# Minibinder design against a Chlorovirus deaminase

The target was the CMP/dCMP-type deaminase domain-containing protein from Chlorovirus.

Target sequence: MSKAEKFYSLACYHAQLFSKDPNTKVAALVIDNNNNIASVGYNGLPRGFEETSDRWEKPMKYNYVVHAEANAIATAARNGVRLDGCSIITTLFPCKECSKLIIQSGIRKVITSKPCKDSSWLESFSFSNEMFDECGIEVEYL

Starting binder sequence: DDDDDDDDAADPLAGLSPEEKEEFIEYMLEIIEDMIEYAPKTIKQLRKDGQDEAARKYARSVRRRIRSMRIIIREVENQ

Predicted starting complex, target first:
Amino acid sequence: MSKAEKFYSLACYHAQLFSKDPNTKVAALVIDNNNNIASVGYNGLPRGFEETSDRWEKPMKYNYVVHAEANAIATAARNGVRLDGCSIITTLFPCKECSKLIIQSGIRKVITSKPCKDSSWLESFSFSNEMFDECGIEVEYL
Amino acid sequence: DDDDDDDDAADPLAGLSPEEKEEFIEYMLEIIEDMIEYAPKTIKQLRKDGQDEAARKYARSVRRRIRSMRIIIREVENQ
Repeated sequence: MSKAEKFYSLACYHAQLFSKDPNTKVAALVIDNNNNIASVGYNGLPRGFEETSDRWEKPMKYNYVVHAEANAIATAARNGVRLDGCSIITTLFPCKECSKLIIQSGIRKVITSKPCKDSSWLESFSFSNEMFDECGIEVEYL
Repeated sequence: DDDDDDDDAADPLAGLSPEEKEEFIEYMLEIIEDMIEYAPKTIKQLRKDGQDEAARKYARSVRRRIRSMRIIIREVENQ
């Protein structure tokens, strides 16, 4: 296994064990150029927001849930960790909103799975790809 | 962007072979050992610099990360 594959597996296990989303468990790892883990996130409700089953039910959960990428970036900000020049490993291809945060944080590389061709998120992914390409963000598929 | 389909289809897969599980565990243990070796030096320096709150935040974050990684290693071993 490559180092990227090992980190991707770590992200997958992190999502599986710690995300409370009943449908889709997602995680993100931010690693620096020395392969240190700079930040970790999984999809979940905001910190301090009461965890109830109805808040995890579709479609209401989409009003509350924080994506794994956003959580990882926000956690880095809370802890004063610089992400400039880092890579982010995501267990699902980032939506357009998370892609904006990835770019604005100074992350330069995204390592992720290929988007599902039948996904209802395909339009969002097309915007993500356009922004990554024009902004010079490297994308690697595992 | 109301998405009902992807949430149901997107279980992260970690179906590693026995050899790949062993490689994963070895690498995660290396990362843990590095954190254990070097984190105390950072904590000591922060306290010498009068930054006790920063030292406590850093120490807590490192312990949390190590704990989560150990939980993951145990889950992989039990599969």

All structures and effects on binding described here were computed, not measured.

## 1. Asp6Asn + Val76Ala

In the starting binder, the first baseline, loop residue Asp6 grazed target Thr24, Ser119 and Ser120, while Val76 in helix 2 rested on target Tyr13. The mutant was predicted to be deleterious. It could not be placed reliably on the target, perhaps because alanine covered less of the tyrosine ring.

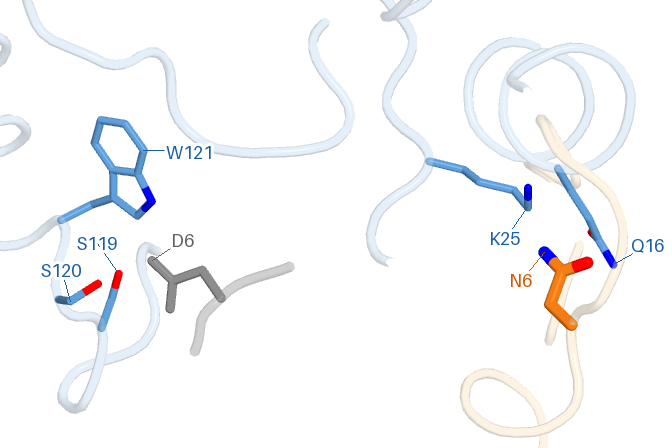
Overlay of Asp6Asn near target Lys25, Ser119 and Ser120, with the old side chain gray, the new one orange and target residues blue. In every panel, a dashed line is a polar contact in that particular model; some don't hold up in repeat predictions, and the text doesn't count them.

## 2. Leu13Ile + Glu20Tyr

The binder's loop residue Leu13 brushed target Cys12, and Glu20 in helix 1 lay against target Met1. Predicted binding was weaker. No dependable complex emerged to show whether the rebranched loop residue or the bulky tyrosine was responsible.

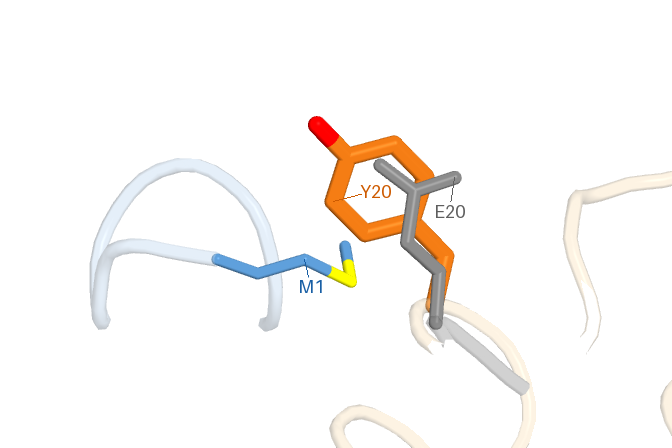
Overlay of Glu20Tyr beside target Met1.

## 3. Asp1Asn + Ile72Val

Binder Asp1 touched target Trp121, while Ile72 in helix 2 sat among target Leu10, Tyr13, His14 and Phe18. These replacements were predicted to be deleterious, and the binding mode was uncertain. Valine, one carbon smaller, may have underfilled that largely hydrophobic patch.

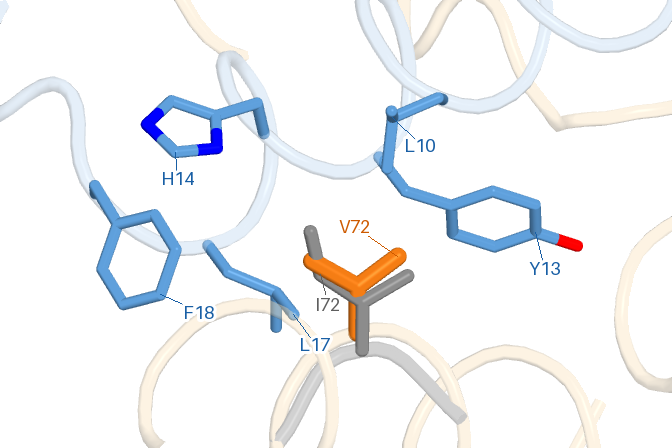
Overlay of Ile72Val among target Leu10, Tyr13, His14 and Phe18.

## 4. Leu13Val + Glu20Lys

This mutant shortened binder Leu13, which skimmed target Cys12, and reversed the charge of binder Glu20, which contacted target Met1. It had weaker predicted binding than the baseline. Without a trustworthy pose, the cause remained unclear.

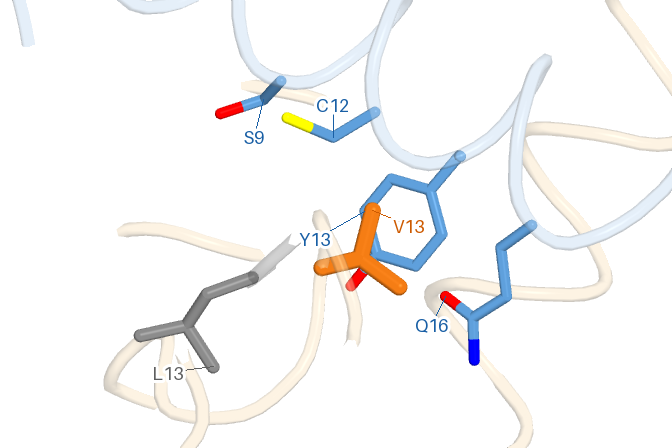
Overlay of Leu13Val near target Ser9, Cys12, Tyr13 and Gln16.

## 5. Asp7Leu + Glu23Asp

Binder loop residue Asp7 lay against target Asn23 and Thr24, hydrogen bonding to the latter. Glu23 in helix 1 hydrogen bonded to the backbone of target Met1. The pair was predicted to be deleterious and gave no reliable placement. Leucine's side chain cannot hydrogen bond and aspartate has less reach than glutamate, but neither bond was shown to matter.

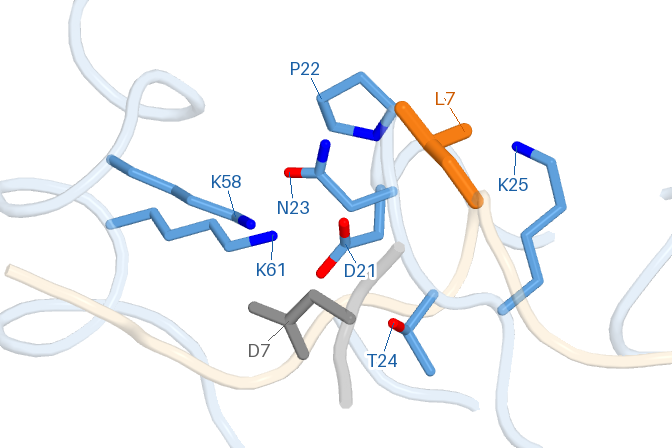
Overlay of Asp7Leu near target Asn23, Thr24 and Lys25.

## 6. Asp6Glu + Glu20Arg

Binder Asp6, loosely touching target Thr24, Ser119 and Ser120, was lengthened, and Glu20, next to target Met1, became positively charged. Predicted binding weakened, with no well-defined complex. Every mutant altering Glu20 had fared poorly, although each carried another replacement that could have been the cause.

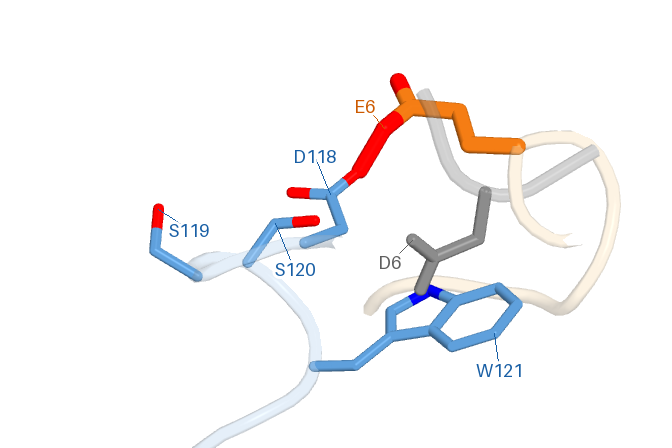
Asp6Glu near target Asp118, Ser119, Ser120 and Trp121.

## 7. Asp7Phe + Val76Ile

An aromatic ring replaced binder Asp7, the partner of target Asn23 and Thr24, while Val76, on target Tyr13, gained a carbon. The predicted effect was deleterious. The new contacts were uncertain, though the site beside Tyr13 may have preferred valine's shape.

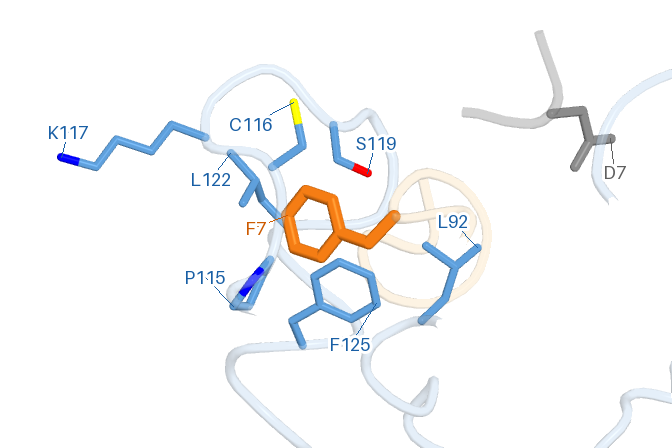
Overlay of Asp7Phe near target Leu92, Cys116 and Phe125.

## 8. Asp4Phe + Arg65Lys

Binder loop residue Asp4 made glancing contact with target Lys58, Tyr62 and Ser120. Arg65 in helix 2 leaned on target Ile37 and hydrogen bonded to its backbone. Binding was predicted to be weaker. The model was too uncertain to distinguish the effect of the added ring from that of the shorter basic side chain.

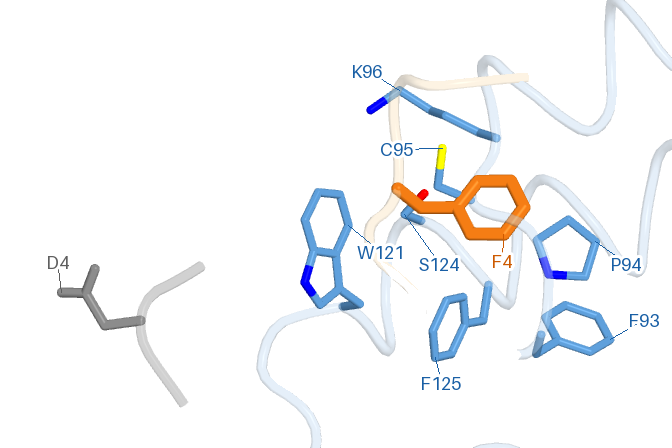
Overlay of Asp4Phe near target Phe93, Trp121 and Phe125.

## 9. Ala14Leu + Ile72Leu

Ala14, in the binder's loop, had no consistent partner, whereas Ile72 contacted target Leu10, Tyr13, His14 and Phe18. Leucine at both positions was predicted to be deleterious, and no convincing pose resulted. Leucine matches isoleucine in size, so any cost at position 72 probably came from its different branching.

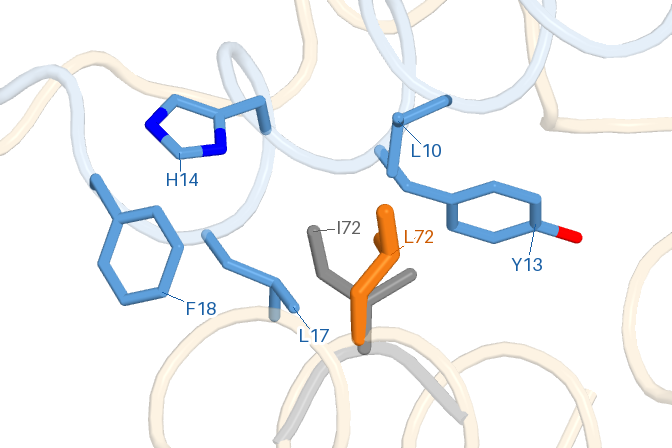
Overlay of Ile72Leu among target Leu10, Tyr13, His14 and Phe18.

## 10. Asp3Gln + Tyr27Arg

Binder loop residue Asp3 grazed target Tyr62, Ser120 and Trp121, and Tyr27 in helix 1 lay across target Lys3, Lys6 and Phe7. Predicted binding fell, and the binder's position was unresolved. Trading an aromatic ring for a positive charge beside the target's lysines was a plausible cause.

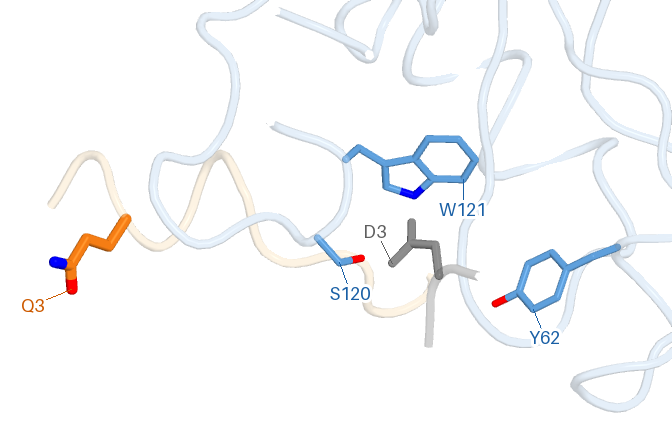
Overlay of Asp3Gln near target Tyr62, Ser120 and Trp121.

## 11. Asp7Lys + Lys57Arg

Binder Asp7 contacted target Asn23 and hydrogen bonded to Thr24, while Lys57 in helix 2 only just reached target Arg78. Predicted binding was much stronger, and this mutant became the baseline.

Arg57 settled against target Arg78 and Asn79 and hydrogen bonded to the Arg78 backbone. Lys7 merely brushed target Leu92, so the Thr24 bond was dispensable here. Arginine's longer reach and broad hydrogen-bonding group may have anchored helix 2, although neither replacement was tested alone.

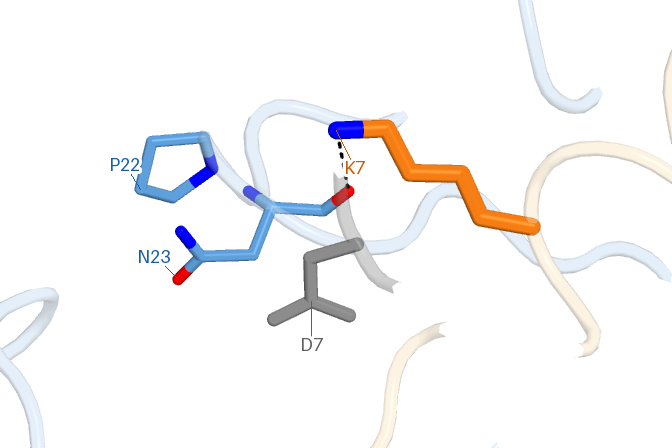
Overlay of Asp7Lys near target Pro22 and Asn23.

## 12. Glu75Ile + Val76His

Near the end of binder helix 2, Glu75 rested on target Leu17 and Val76 on target Tyr13. Replacing both was predicted to be strongly deleterious. No credible complex was obtained. Polar histidine may have fitted poorly against Tyr13, and isoleucine is somewhat less favorable in a helix than glutamate.

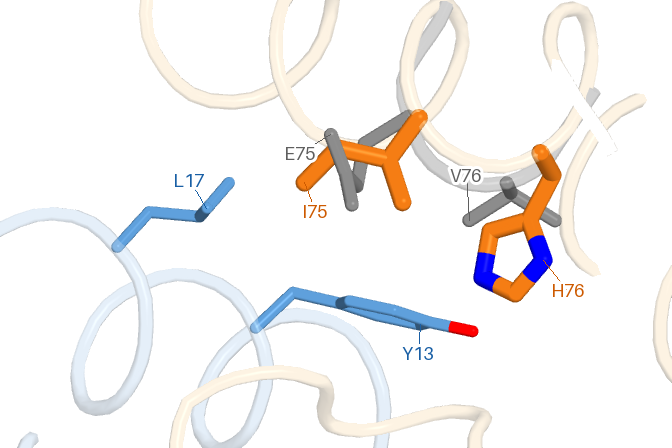
Overlay of Glu75Ile + Val76His beside target Tyr13 and Leu17.

## 13. Leu13Ile + Tyr27Phe

In this baseline, binder Leu13 contacted target Tyr13, and Tyr27 covered target Lys3, Lys6 and Phe7. The replacements were predicted to be beneficial and were carried forward.

Ile13 stayed on target Tyr13, and Phe27 kept target Lys6 and Phe7. Binder Pro12 gained contact with target Ser9 and Tyr13, and Glu23 with target Lys6. Binder Glu20 and Glu23 let go of target Met1, and Met28 left target Lys6. Together with Tyr27Arg, this suggested that position 27 needed its ring more than its hydroxyl.

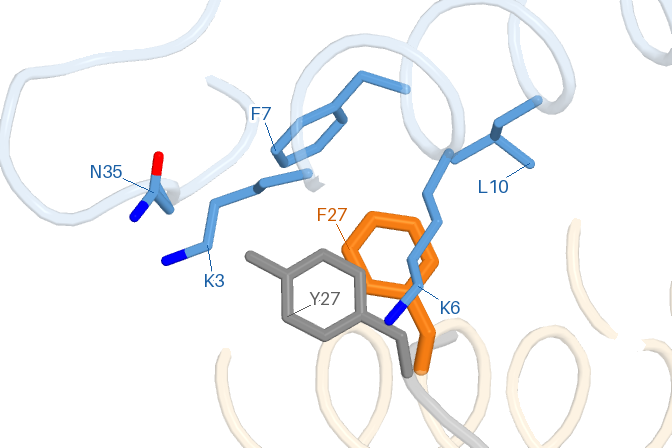
Tyr27Phe beside target Lys3, Lys6 and Phe7.

## 14. Tyr58Leu + Ile72Trp

In binder helix 2, Tyr58 lay on target Asn79 and Val81, and Ile72 nestled among target Leu10, Tyr13, His14 and Phe18. The mutant had far weaker predicted binding and could not be positioned with confidence. Tryptophan was probably too bulky for the site, though losing the ring at position 58 may also have contributed.

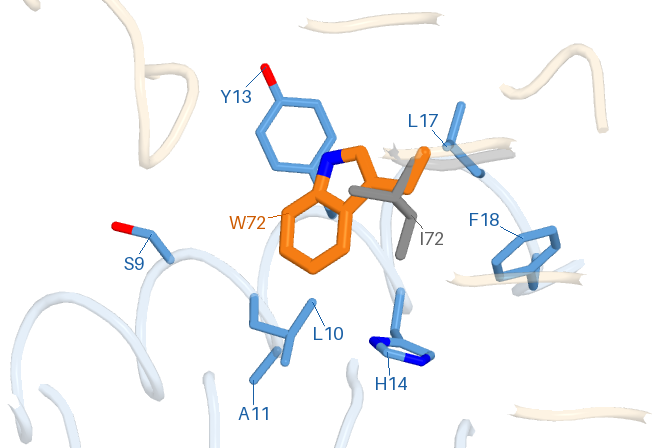
Overlay of Ile72Trp among target Leu10, Tyr13, His14 and Phe18.

## 15. Lys21Arg + Arg65Ile

Lys21 in binder helix 1 had no lasting target contact. Arg65 hydrogen bonded to the backbone of target Ile37 and Ala38 and touched Val40. Predicted binding strengthened, and both replacements joined the baseline.

Ile65 packed against target Ile37 and Val40, and binder Met35 and Met69 also reached Ile37, while Arg21 remained unengaged. Binder Ser61 lost a hydrogen bond to target Asn79, and Pro12 its packing against target Ser9. The new hydrophobic cluster probably outweighed these losses and arginine's backbone bonds.

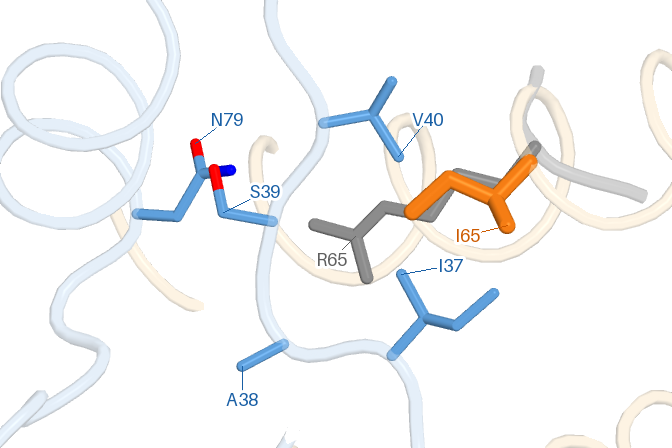
Arg65Ile beside target Ile37, Ala38 and Val40.

## 16. Phe24Leu + Tyr58Phe

Phe24 in binder helix 1 spanned target Lys6, Ser9, Leu10 and Tyr13, and Tyr58 touched target Val81. The pair was predicted to be neutral and was not kept.

Leu24 retained all those partners except Leu10, and Phe58 still met Val81. New contacts, including a restored hydrogen bond from binder Ser61 to target Asn79, may have offset the smaller side chain.

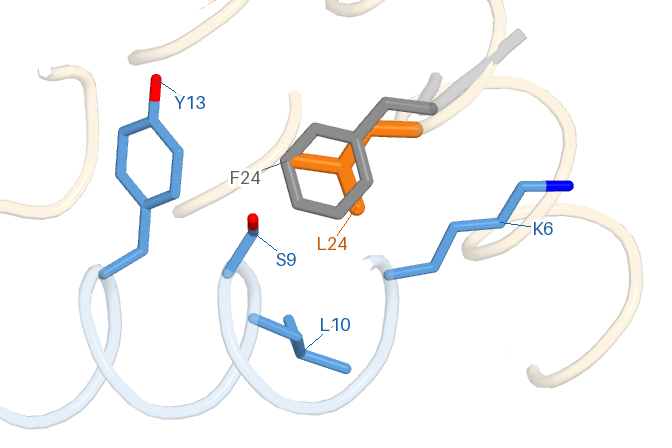
Phe24Leu among target Lys6, Ser9, Leu10 and Tyr13.

## 17. Leu16Arg + Ser61Gly

Binder loop residue Leu16 lay against target Met1, and Ser61 in helix 2 skimmed target Asn79. Predicted binding was essentially unchanged, so the baseline stood.

Arg16 and Gly61 kept the same contacts, suggesting tolerant positions. Binder Ser68 gained a hydrogen bond to target His14, while packing against target Leu10, Arg78 and Gly80 diminished.

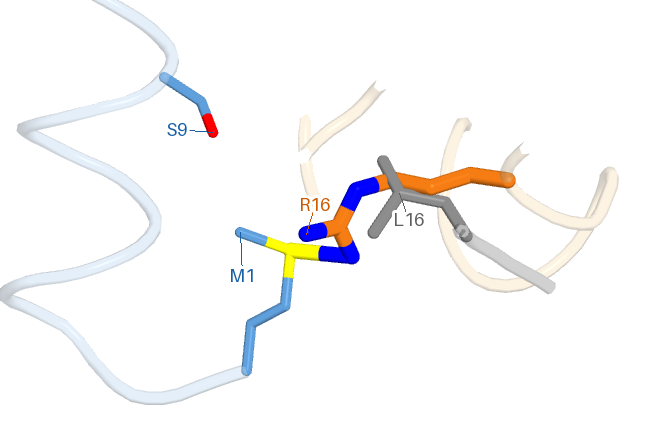
Leu16Arg near target Met1 and Ser9.

## 18. Asp1Asn + Val76Ile

Binder Asp1 now only grazed target Ser120, while Val76 still rested on target Tyr13. This combination was predicted to be deleterious.

Asn1 brushed target Tyr62 and Trp121, and Ile76 kept Tyr13. Despite gains elsewhere, binder Met69 and Ile72 both lost target Leu10, possibly because the larger residue at 76 nudged helix 2.

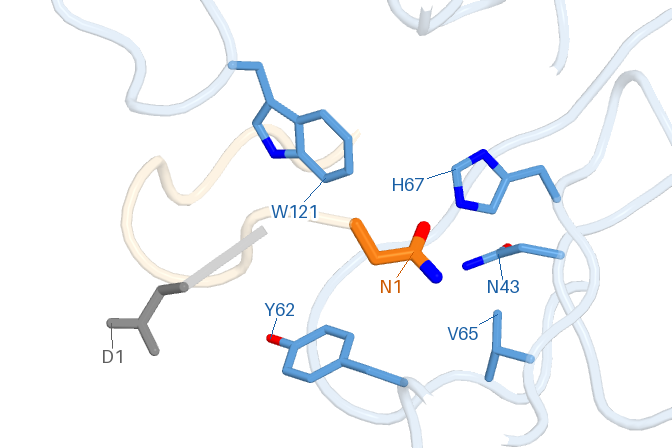
Overlay of Asp1Asn near target Tyr62 and Trp121.

## 19. Met28Val + Ile72Ala

Met28 in binder helix 1 touched target Leu10, and Ile72 contacted target Leu10, Tyr13, His14 and Phe18. Shrinking both gave weaker predicted binding.

Val28 scarcely reached Leu10, Ala72 kept only Tyr13, and binder Glu23 lost its salt bridge to target Lys6. The shorter side chains probably left the hydrophobic face of the target helix poorly covered.

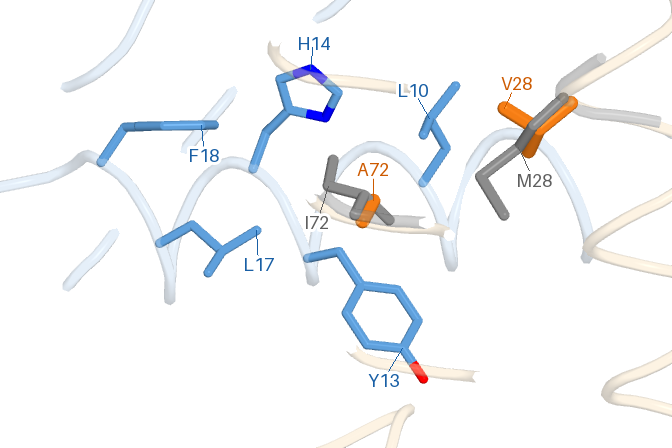
Met28Val + Ile72Ala near target Leu10, Tyr13, His14 and Phe18.

## Final design and what the predictions favored

The best design was mutant 15, carrying Asp7Lys + Leu13Ile + Lys21Arg + Tyr27Phe + Lys57Arg + Arg65Ile. Its interface was modelled with confidence, and its predicted binding was much stronger than the starting binder's.

Final sequence: DDDDDDKDAADPIAGLSPEEREEFIEFMLEIIEDMIEYAPKTIKQLRKDGQDEAARRYARSVRRIIRSMRIIIREVENQ

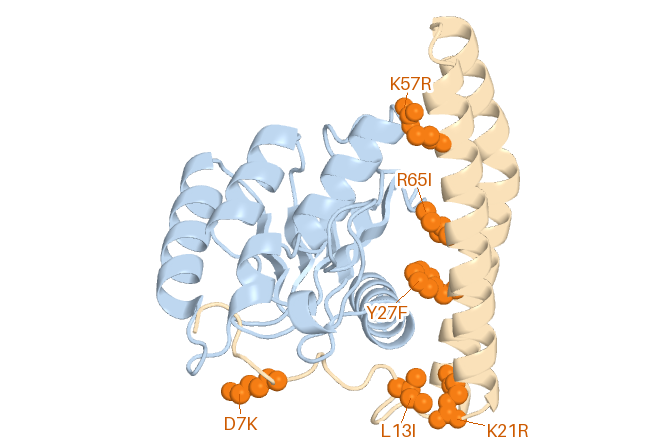
The final complex, with the target pale blue, the binder pale orange and side chains that differ from the start as orange spheres.

The predictions favored hydrophobic coverage of the target helix bearing Phe7, Leu10, Tyr13 and Phe18. On the binder, this meant an aromatic ring at 27, phenylalanine or leucine at 24, Met28, and closely fitting Ile72 and Val76, with Pro12 and Ile13 flanking target Tyr13.

They also favored a nonpolar side chain at binder position 65, against target Ile37 and Val40, supported by Ile31, Met35 and Met69. Arginine suited position 57 despite the like charge of target Arg78, and either tyrosine or phenylalanine at 58 covered target Val81. Acidic binder residues Asp6 and Glu23 formed salt bridges with target Lys58 and Lys6, respectively.

The predictions argued against resizing or reshaping binder Ile72 or Val76, and against a positive charge at 27. Because replacements always came in pairs, these preferences for individual positions remained inferences.